# An antibody Fv against a FAS1 domain-containing protein

The starting design was an antibody Fv lying across a largely acidic patch of its target, a FAS1 domain-containing protein.

Starting design: VH: QVQLVQSGAEVKKPGASVKVSCKASGYTFDIFAINWVRQAPGQGLEWMGEIPSNDRPAYYDEKFQGRVTMTRDTSISTAYMELSRLRSDDTAVYYCARRVLKNGKRGRYWGQGTTVTVSS VL: DIQMTQSPSFLSASVGDRVTITCRASQSVDEVLAWYQQKPEKAPKRLIYKASTLESGVPSRFSGSGSGTEFTLTISSLQPEDFATYYCQQKYDTPRTFGQGTKLEIK

Target: MPNLLQTASEAGSFKTLLSAIEKAGISAELENTEGSFTLLAPTDDAFSKLPEEKLNELLEDLPKLRRVLSYHVLDGDVRFEDLTEIFEAPTLEGSIIAVDHEGGIKVNDVPVTKADILADNGVIHAIDGVLMPAILAGS

Structure prediction before any mutation:
Amino acid sequence: MPNLLQTASEAGSFKTLLSAIEKAGISAELENTEGSFTLLAPTDDAFSKLPEEKLNELLEDLPKLRRVLSYHVLDGDVRFEDLTEIFEAPTLEGSIIAVDHEGGIKVNDVPVTKADILADNGVIHAIDGVLMPAILAGS
Amino acid sequence: QVQLVQSGAEVKKPGASVKVSCKASGYTFDIFAINWVRQAPGQGLEWMGEIPSNDRPAYYDEKFQGRVTMTRDTSISTAYMELSRLRSDDTAVYYCARRVLKNGKRGRYWGQGTTVTVSS
Amino acid sequence: DIQMTQSPSFLSASVGDRVTITCRASQSVDEVLAWYQQKPEKAPKRLIYKASTLESGVPSRFSGSGSGTEFTLTISSLQPEDFATYYCQQKYDTPRTFGQGTKLEIK
Repeated sequence: MPNLLQTASEAGSFKTLLSAIEKAGISAELENTEGSFTLLAPTDDAFSKLPEEKLNELLEDLPKLRRVLSYHVLDGDVRFEDLTEIFEAPTLEGSIIAVDHEGGIKVNDVPVTKADILADNGVIHAIDGVLMPAILAGS
Repeated sequence: QVQLVQSGAEVKKPGASVKVSCKASGYTFDIFAINWVRQAPGQGLEWMGEIPSNDRPAYYDEKFQGRVTMTRDTSISTAYMELSRLRSDDTAVYYCARRVLKNGKRGRYWGQGTTVTVSS
Repeated sequence: DIQMTQSPSFLSASVGDRVTITCRASQSVDEVLAWYQQKPEKAPKRLIYKASTLESGVPSRFSGSGSGTEFTLTISSLQPEDFATYYCQQKYDTPRTFGQGTKLEIK
């Protein structure tokens, strides 16, 4: 079974995310098979919703990029069935995401559009927006 | 080996209140909400509400709004559902349910049910 | 509130039969739908979540399909232990409503 990054690549809708992960230099960490991760993966459409200036600023600031990408990663195998019964989850960035189940599953008010894309070291959930930690969201 | 153990059966008069407990054993509370579901005799399942593990307020079905209170005490791994101003049509089996993630196991566990009988 | 309507409410079938139960939502619930089996005087048991994903330990003769407003539960070859009442539940929105149930009895 492919790992998270291979699975995301084979899906074909996460090209911007994968490019950002490679640029941030965190590919090896996410390919680790000693544990499980949950990747809240913005689609290419989700990235297109960011103003071009904001996306470029993020991609050029590697410490910020690593922090934002880590905010999309949960430690552990958190599947759709888990998401339907929790109201928050910790991220590798260190702060939490909020989980909302009113009108479908949302993370920080961003819809989960496709869930339970399984990989050998975790699970991918496609989301319809880019998540920003609170400390970064006001900038 | 995870179990949800509920308090015993209760017989109540109309107008009284009942408080049903749901204790997790073999496991402590975590990030998962606790759901309450009831079933009147010969009837289907009826979702009553859910209480989050965090400090968000409980959500109740509108038909119970103002009569139901759901609380939890994490120090003893116990959730509570209190239903007030009981009517004869509140006679039902009351279940608690929650997700469990322990040692890589995934499951949804139900309590054994608590029969509440409301009769004059 | 999202209303869940099951059909049929009552079904009589023989061991070995293929059985289909449908669940219709009053508005889209995407894939956020579960199926439960309940035997008399027992708590319900979840069979399927996310419309089509089998719960661990559930026999492969059970399958689910659908999205949006129309969902089906299928038992491909009915076994004696499958005679029970079946419920759908949407968890797309609160309240997390159940269907009224389908009682499956031996013919």

Every structure and outcome here was computed, and none was confirmed by experiment. Numbering is sequential along each chain. Binder residues are marked heavy or light, and the rest are the target's.

Heavy CDR3 faced E81, D82 and E85 on a short target helix, while the other heavy loops covered I86, F87 and E88. The light chain reached the same helix and the H101–G104 loop. Each variant was compared with the parent, the best design up to that point.

## The light loops and heavy CDR1

We began with light D93T and light T94L. The aspartate had hydrogen-bonded to the G103 backbone near the like-charged E102, and the threonine had bonded to E102. The variant was predicted to bind on par with the parent, which stayed. Light T93 gained a hydrogen bond to E102, while light L94 only grazed the loop, so gain and loss may have cancelled.

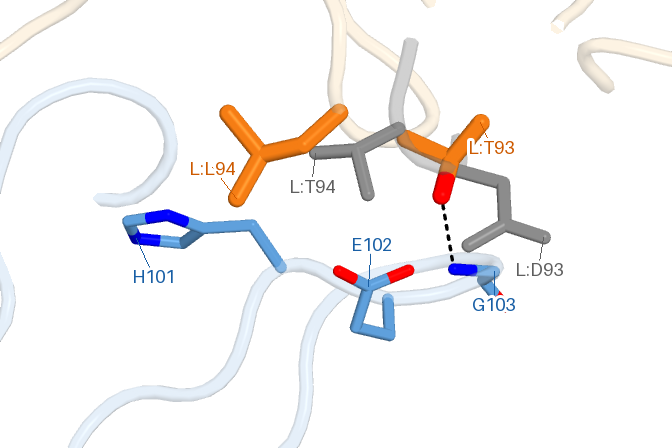
Light D93T and T94L beside H101, E102 and G103, with old side chains gray, new ones orange and target residues blue. In every panel, a dashed line is a polar contact in that particular model; some don't hold up in repeat predictions, and the text doesn't count them.

Next came heavy F32Y with light R96L. The phenylalanine had rested against D82, E85 and I86, and the arginine had hydrogen-bonded to H101. In the prediction, this variant bound far worse. It could not be placed reliably, leaving no contacts to show which edit hurt.

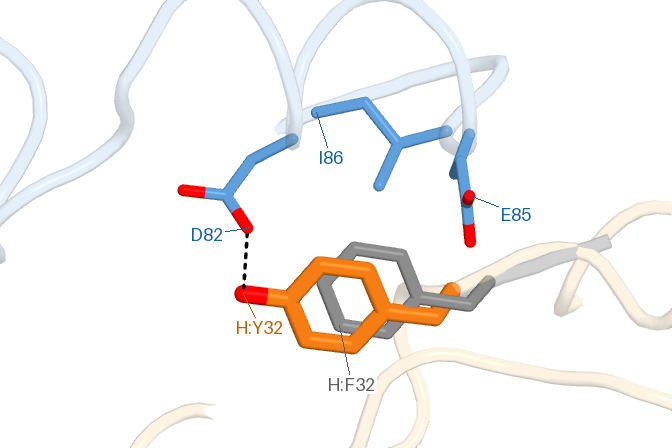
Heavy F32Y with D82, E85 and I86.

Light K50P replaced a CDR2 lysine that lay against F80 and bonded to the A115 backbone. The call was that predicted binding went down. The pose was uncertain, but proline lacks lysine's reach and cannot donate a hydrogen bond, which may have mattered.

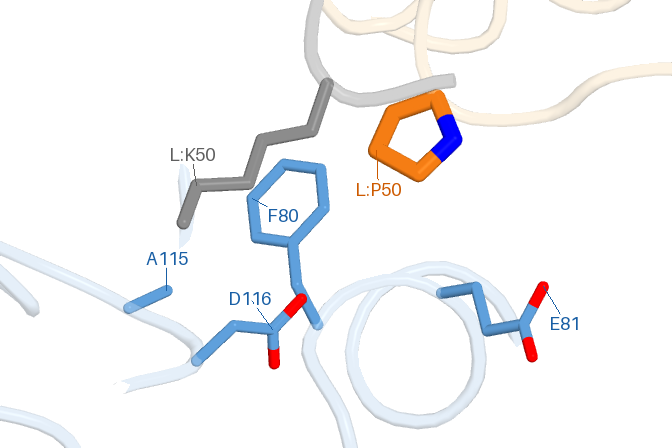
Light K50P near F80, A115 and D116.

## Around the acidic helix

Heavy R99L changed a CDR3 arginine that had formed salt bridges with E81 and D82. This variant was expected to show stronger binding than the parent, and took its place. The leucine still lay against E81 and E85, and heavy R106 gained contact with E81. Even among acids, this spot apparently suited a compact nonpolar side chain, perhaps against the glutamates' carbon stems.

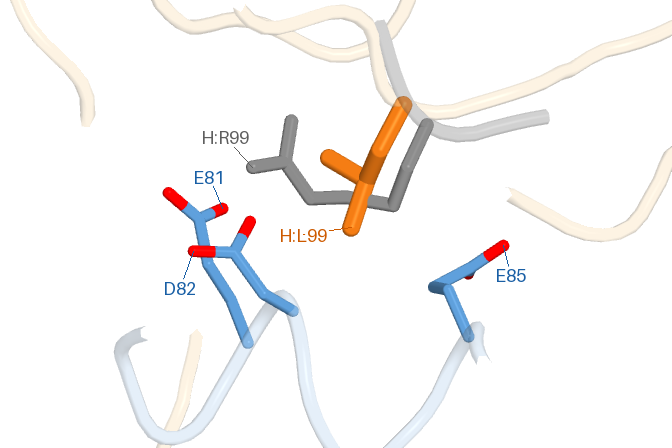
Heavy R99L facing E81, D82 and E85.

Heavy I31L was paired with heavy R106Q. The isoleucine had touched I86, and the arginine had made salt bridges to D77, E81 and D82. As modelled, the variant bound far worse. No dependable pose emerged, though losing a positive charge among those acids was a plausible cause.

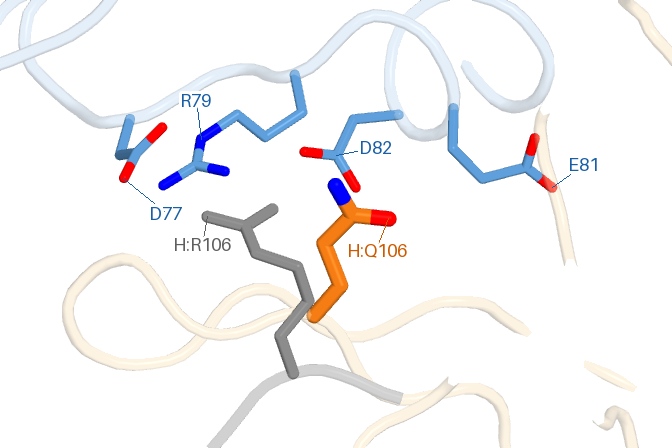
Heavy R106Q among D77, R79, E81 and D82.

Heavy I31D, again with heavy R106Q, altered the same contacts, now offering I86 an acid. Computed binding was sharply down, once more without a reliable pose. Suspicion fell on the shared loss of arginine, but that edit was never tested alone.

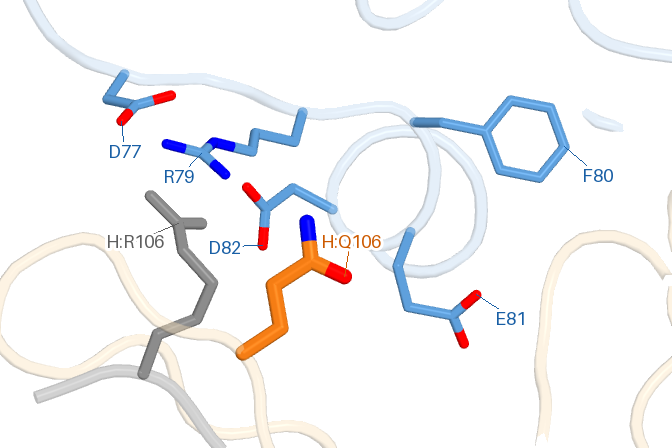
Heavy R106Q with D77 and R79 through D82.

Heavy Y59G and heavy L101K replaced a CDR2 tyrosine that leaned on F87 and a CDR3 leucine that just brushed D77. The prediction was for stronger binding, and this became the parent. The glycine made no lasting contact, while the lysine bonded to the D77 backbone and formed a salt bridge with D82. That charge pairing probably helped, although the two edits could not be separated.

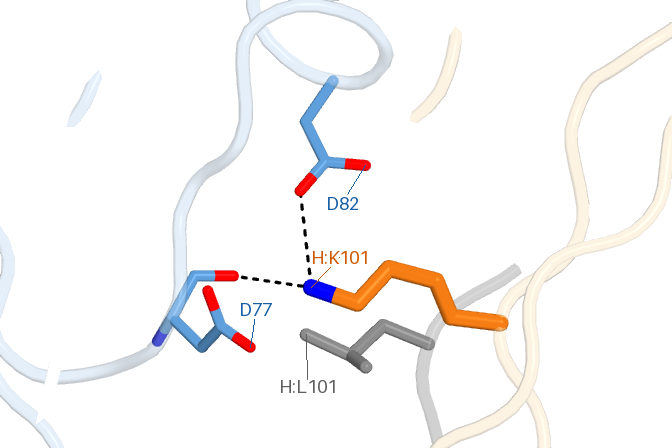
Heavy L101K beside D77 and D82.

Heavy L99R put arginine back where leucine had been resting on E81 and E85. The variant bound worse in the model. Salt bridges to E81 and D82 returned, but packing against E85 disappeared, as did a hydrogen bond from heavy N35 to E85. Leucine had now won in both directions, suggesting that fit here mattered more than charge.

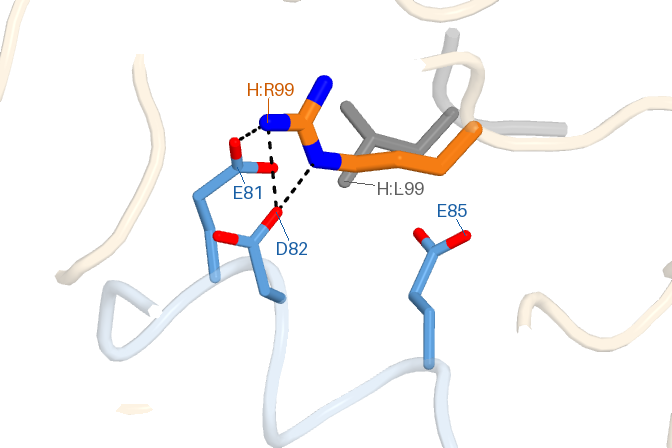
Heavy L99R facing E81, D82 and E85.

## The E85–F87 stretch and the H101 loop

Heavy A33Y came with light Y92F. The alanine had touched F87 and shared a backbone hydrogen bond with E85, while the tyrosine had bonded to G103 and G104. Here, predicted binding was down. Light F92 kept the backbone pairing but lost another bond to G103. Heavy Y33 spread over E85, I86, F87 and H101, and heavy E50 lost contact with F87. Either crowding or the missing bond could have been responsible.

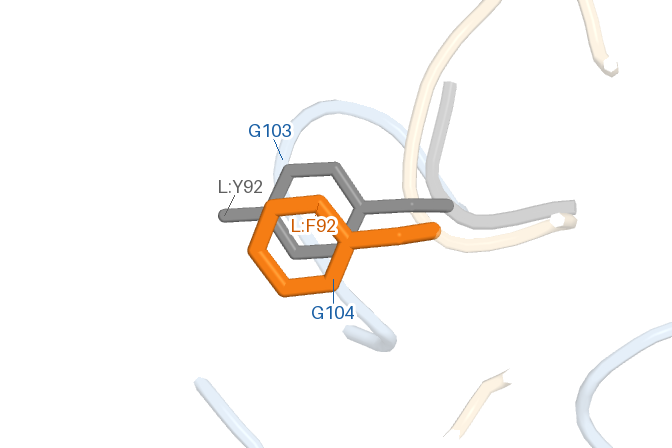
Light Y92F against G103 and G104.

Heavy F32W and heavy K101R enlarged two side chains. The phenylalanine had contacted D82, E85 and I86, and the lysine had engaged D77 and D82. This variant was expected to show weaker binding than the parent. Tryptophan kept the same neighbors, and arginine held D77 but not D82. A salt bridge from heavy R56 to E88 also went, so these conservative edits may have disturbed charge pairing.

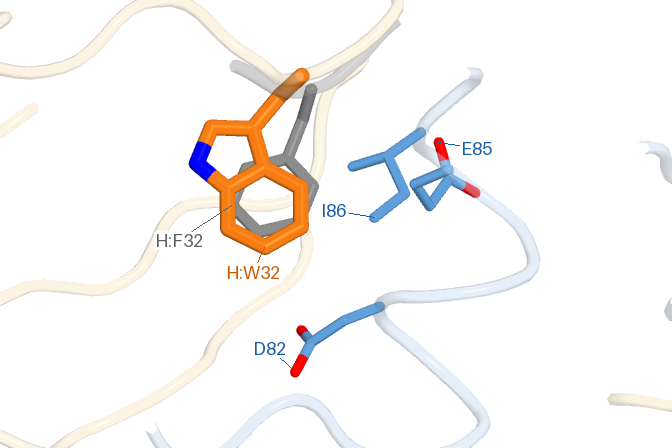
Heavy F32W with D82, E85 and I86.

Heavy R108N and light T94Y replaced an arginine salt-bridged to E85 and a threonine hydrogen-bonded to E102. As computed, the variant bound better, and it became the parent. The asparagine had no stable contact, and heavy K101 lost its bridge to D82, but the tyrosine lay along H101 and E102 and hydrogen-bonded to H101. Its polar ring may have reached surface that leucine had only grazed, though neither edit was isolated.

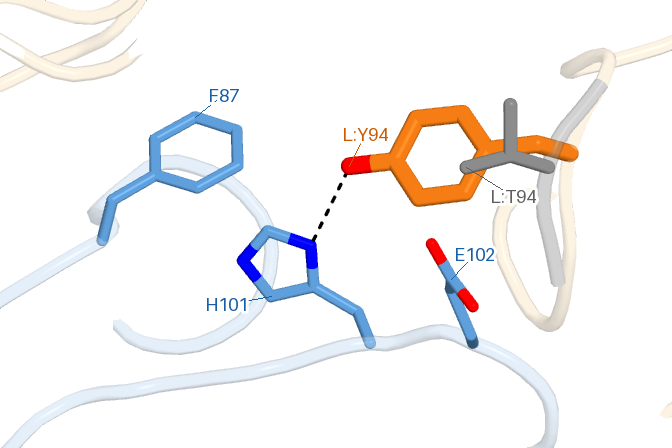
Light T94Y near F87, H101 and E102.

Heavy A33N was combined with light D93T. In this parent the alanine made only its backbone bond to E85, while the aspartate touched E102 and bonded to the G103 backbone. The call was for a drop in predicted binding. The asparagine added contacts with E85 and F87, the threonine traded the G103 bond for one to E102, and light Y94 no longer nestled against H101. The additions seemingly did not repay the losses.

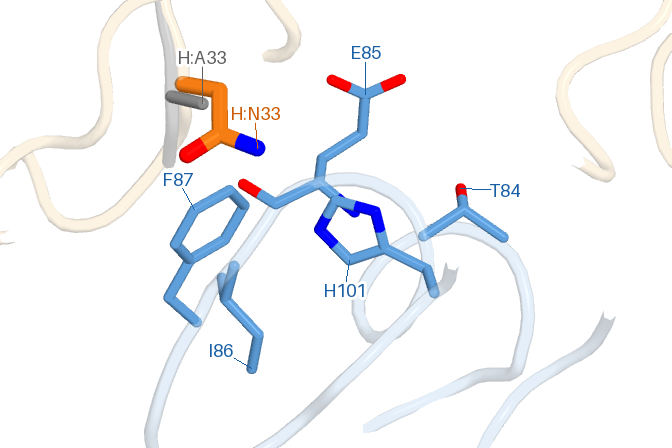
Heavy A33N beside T84 through F87 and H101.

Heavy A33H changed only that alanine, with its backbone bond to E85. The variant was predicted to show far weaker binding than the parent. Histidine kept the bond, added others to E85 and touched F87, so the contacts did not explain the drop. Possibly a bulky polar ring was costly to bury where the backbones met.

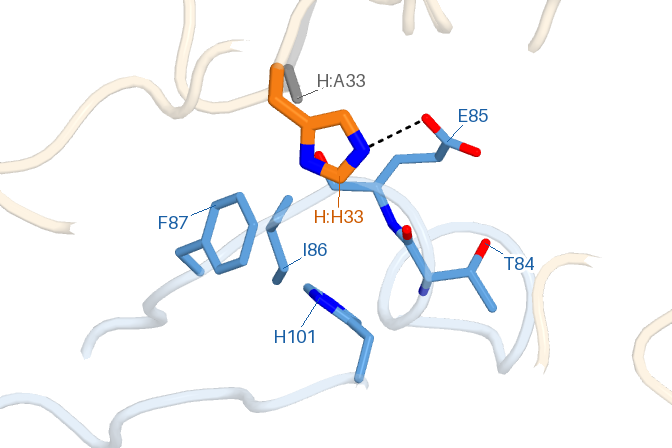
Heavy A33H beside T84 through F87 and H101.

Heavy A33I with light D93T revisited the alanine at E85 and the aspartate at E102 and G103. In the model, this variant bound worse. Isoleucine pressed against E85, I86 and F87, while the threonine again exchanged G103 for E102 and light Y94 lost its packing against H101. Every larger residue tried at heavy 33 had accompanied a decline, suggesting limited room, although only histidine was tested alone.

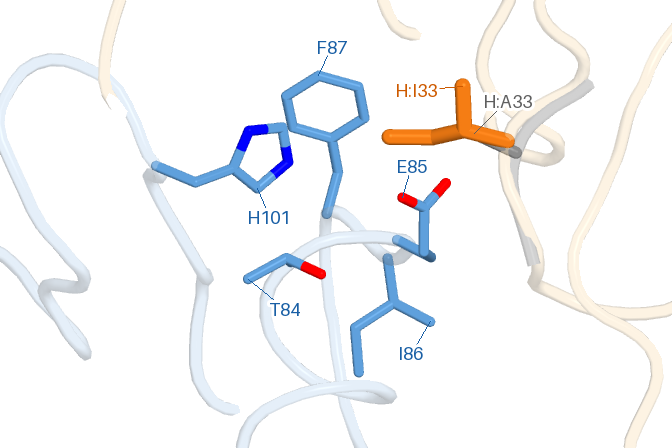
Heavy A33I beside T84 through F87 and H101.

## The whole interface

The best design carried heavy Y59G, R99L, L101K and R108N, together with light T94Y. Its predicted binding was far better than the start's, and its interface was modelled with moderate confidence.

Final design: VH: QVQLVQSGAEVKKPGASVKVSCKASGYTFDIFAINWVRQAPGQGLEWMGEIPSNDRPAGYDEKFQGRVTMTRDTSISTAYMELSRLRSDDTAVYYCARLVKKNGKRGNYWGQGTTVTVSS VL: DIQMTQSPSFLSASVGDRVTITCRASQSVDEVLAWYQQKPEKAPKRLIYKASTLESGVPSRFSGSGSGTEFTLTISSLQPEDFATYYCQQKYDYPRTFGQGTKLEIK

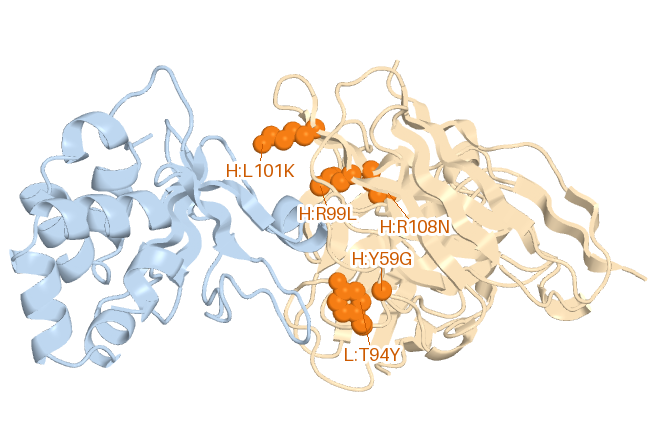
The final complex, with the target pale blue, the binder pale orange and side chains that differ from the start as orange spheres.

So what did this target want? Around the acidic helix, the predictions favored leucine at heavy 99 against E81 and E85, with lysine at heavy 101 and arginine at heavy 106 reaching toward D77 and D82. They favored keeping phenylalanine at heavy 32 against I86, a small alanine at heavy 33 by the E85 backbone, and lysine at light 50 beside F80 and D116. Along the H101 loop, they favored tyrosines at light 92 and 94 and arginine at light 96. Only heavy 33, heavy 99 and light 50 were probed singly, so the other preferences were less certain.

The things to avoid were bulk at heavy 33, proline at light 50 and arginine at heavy 99, where extra salt bridges came with weaker predicted binding.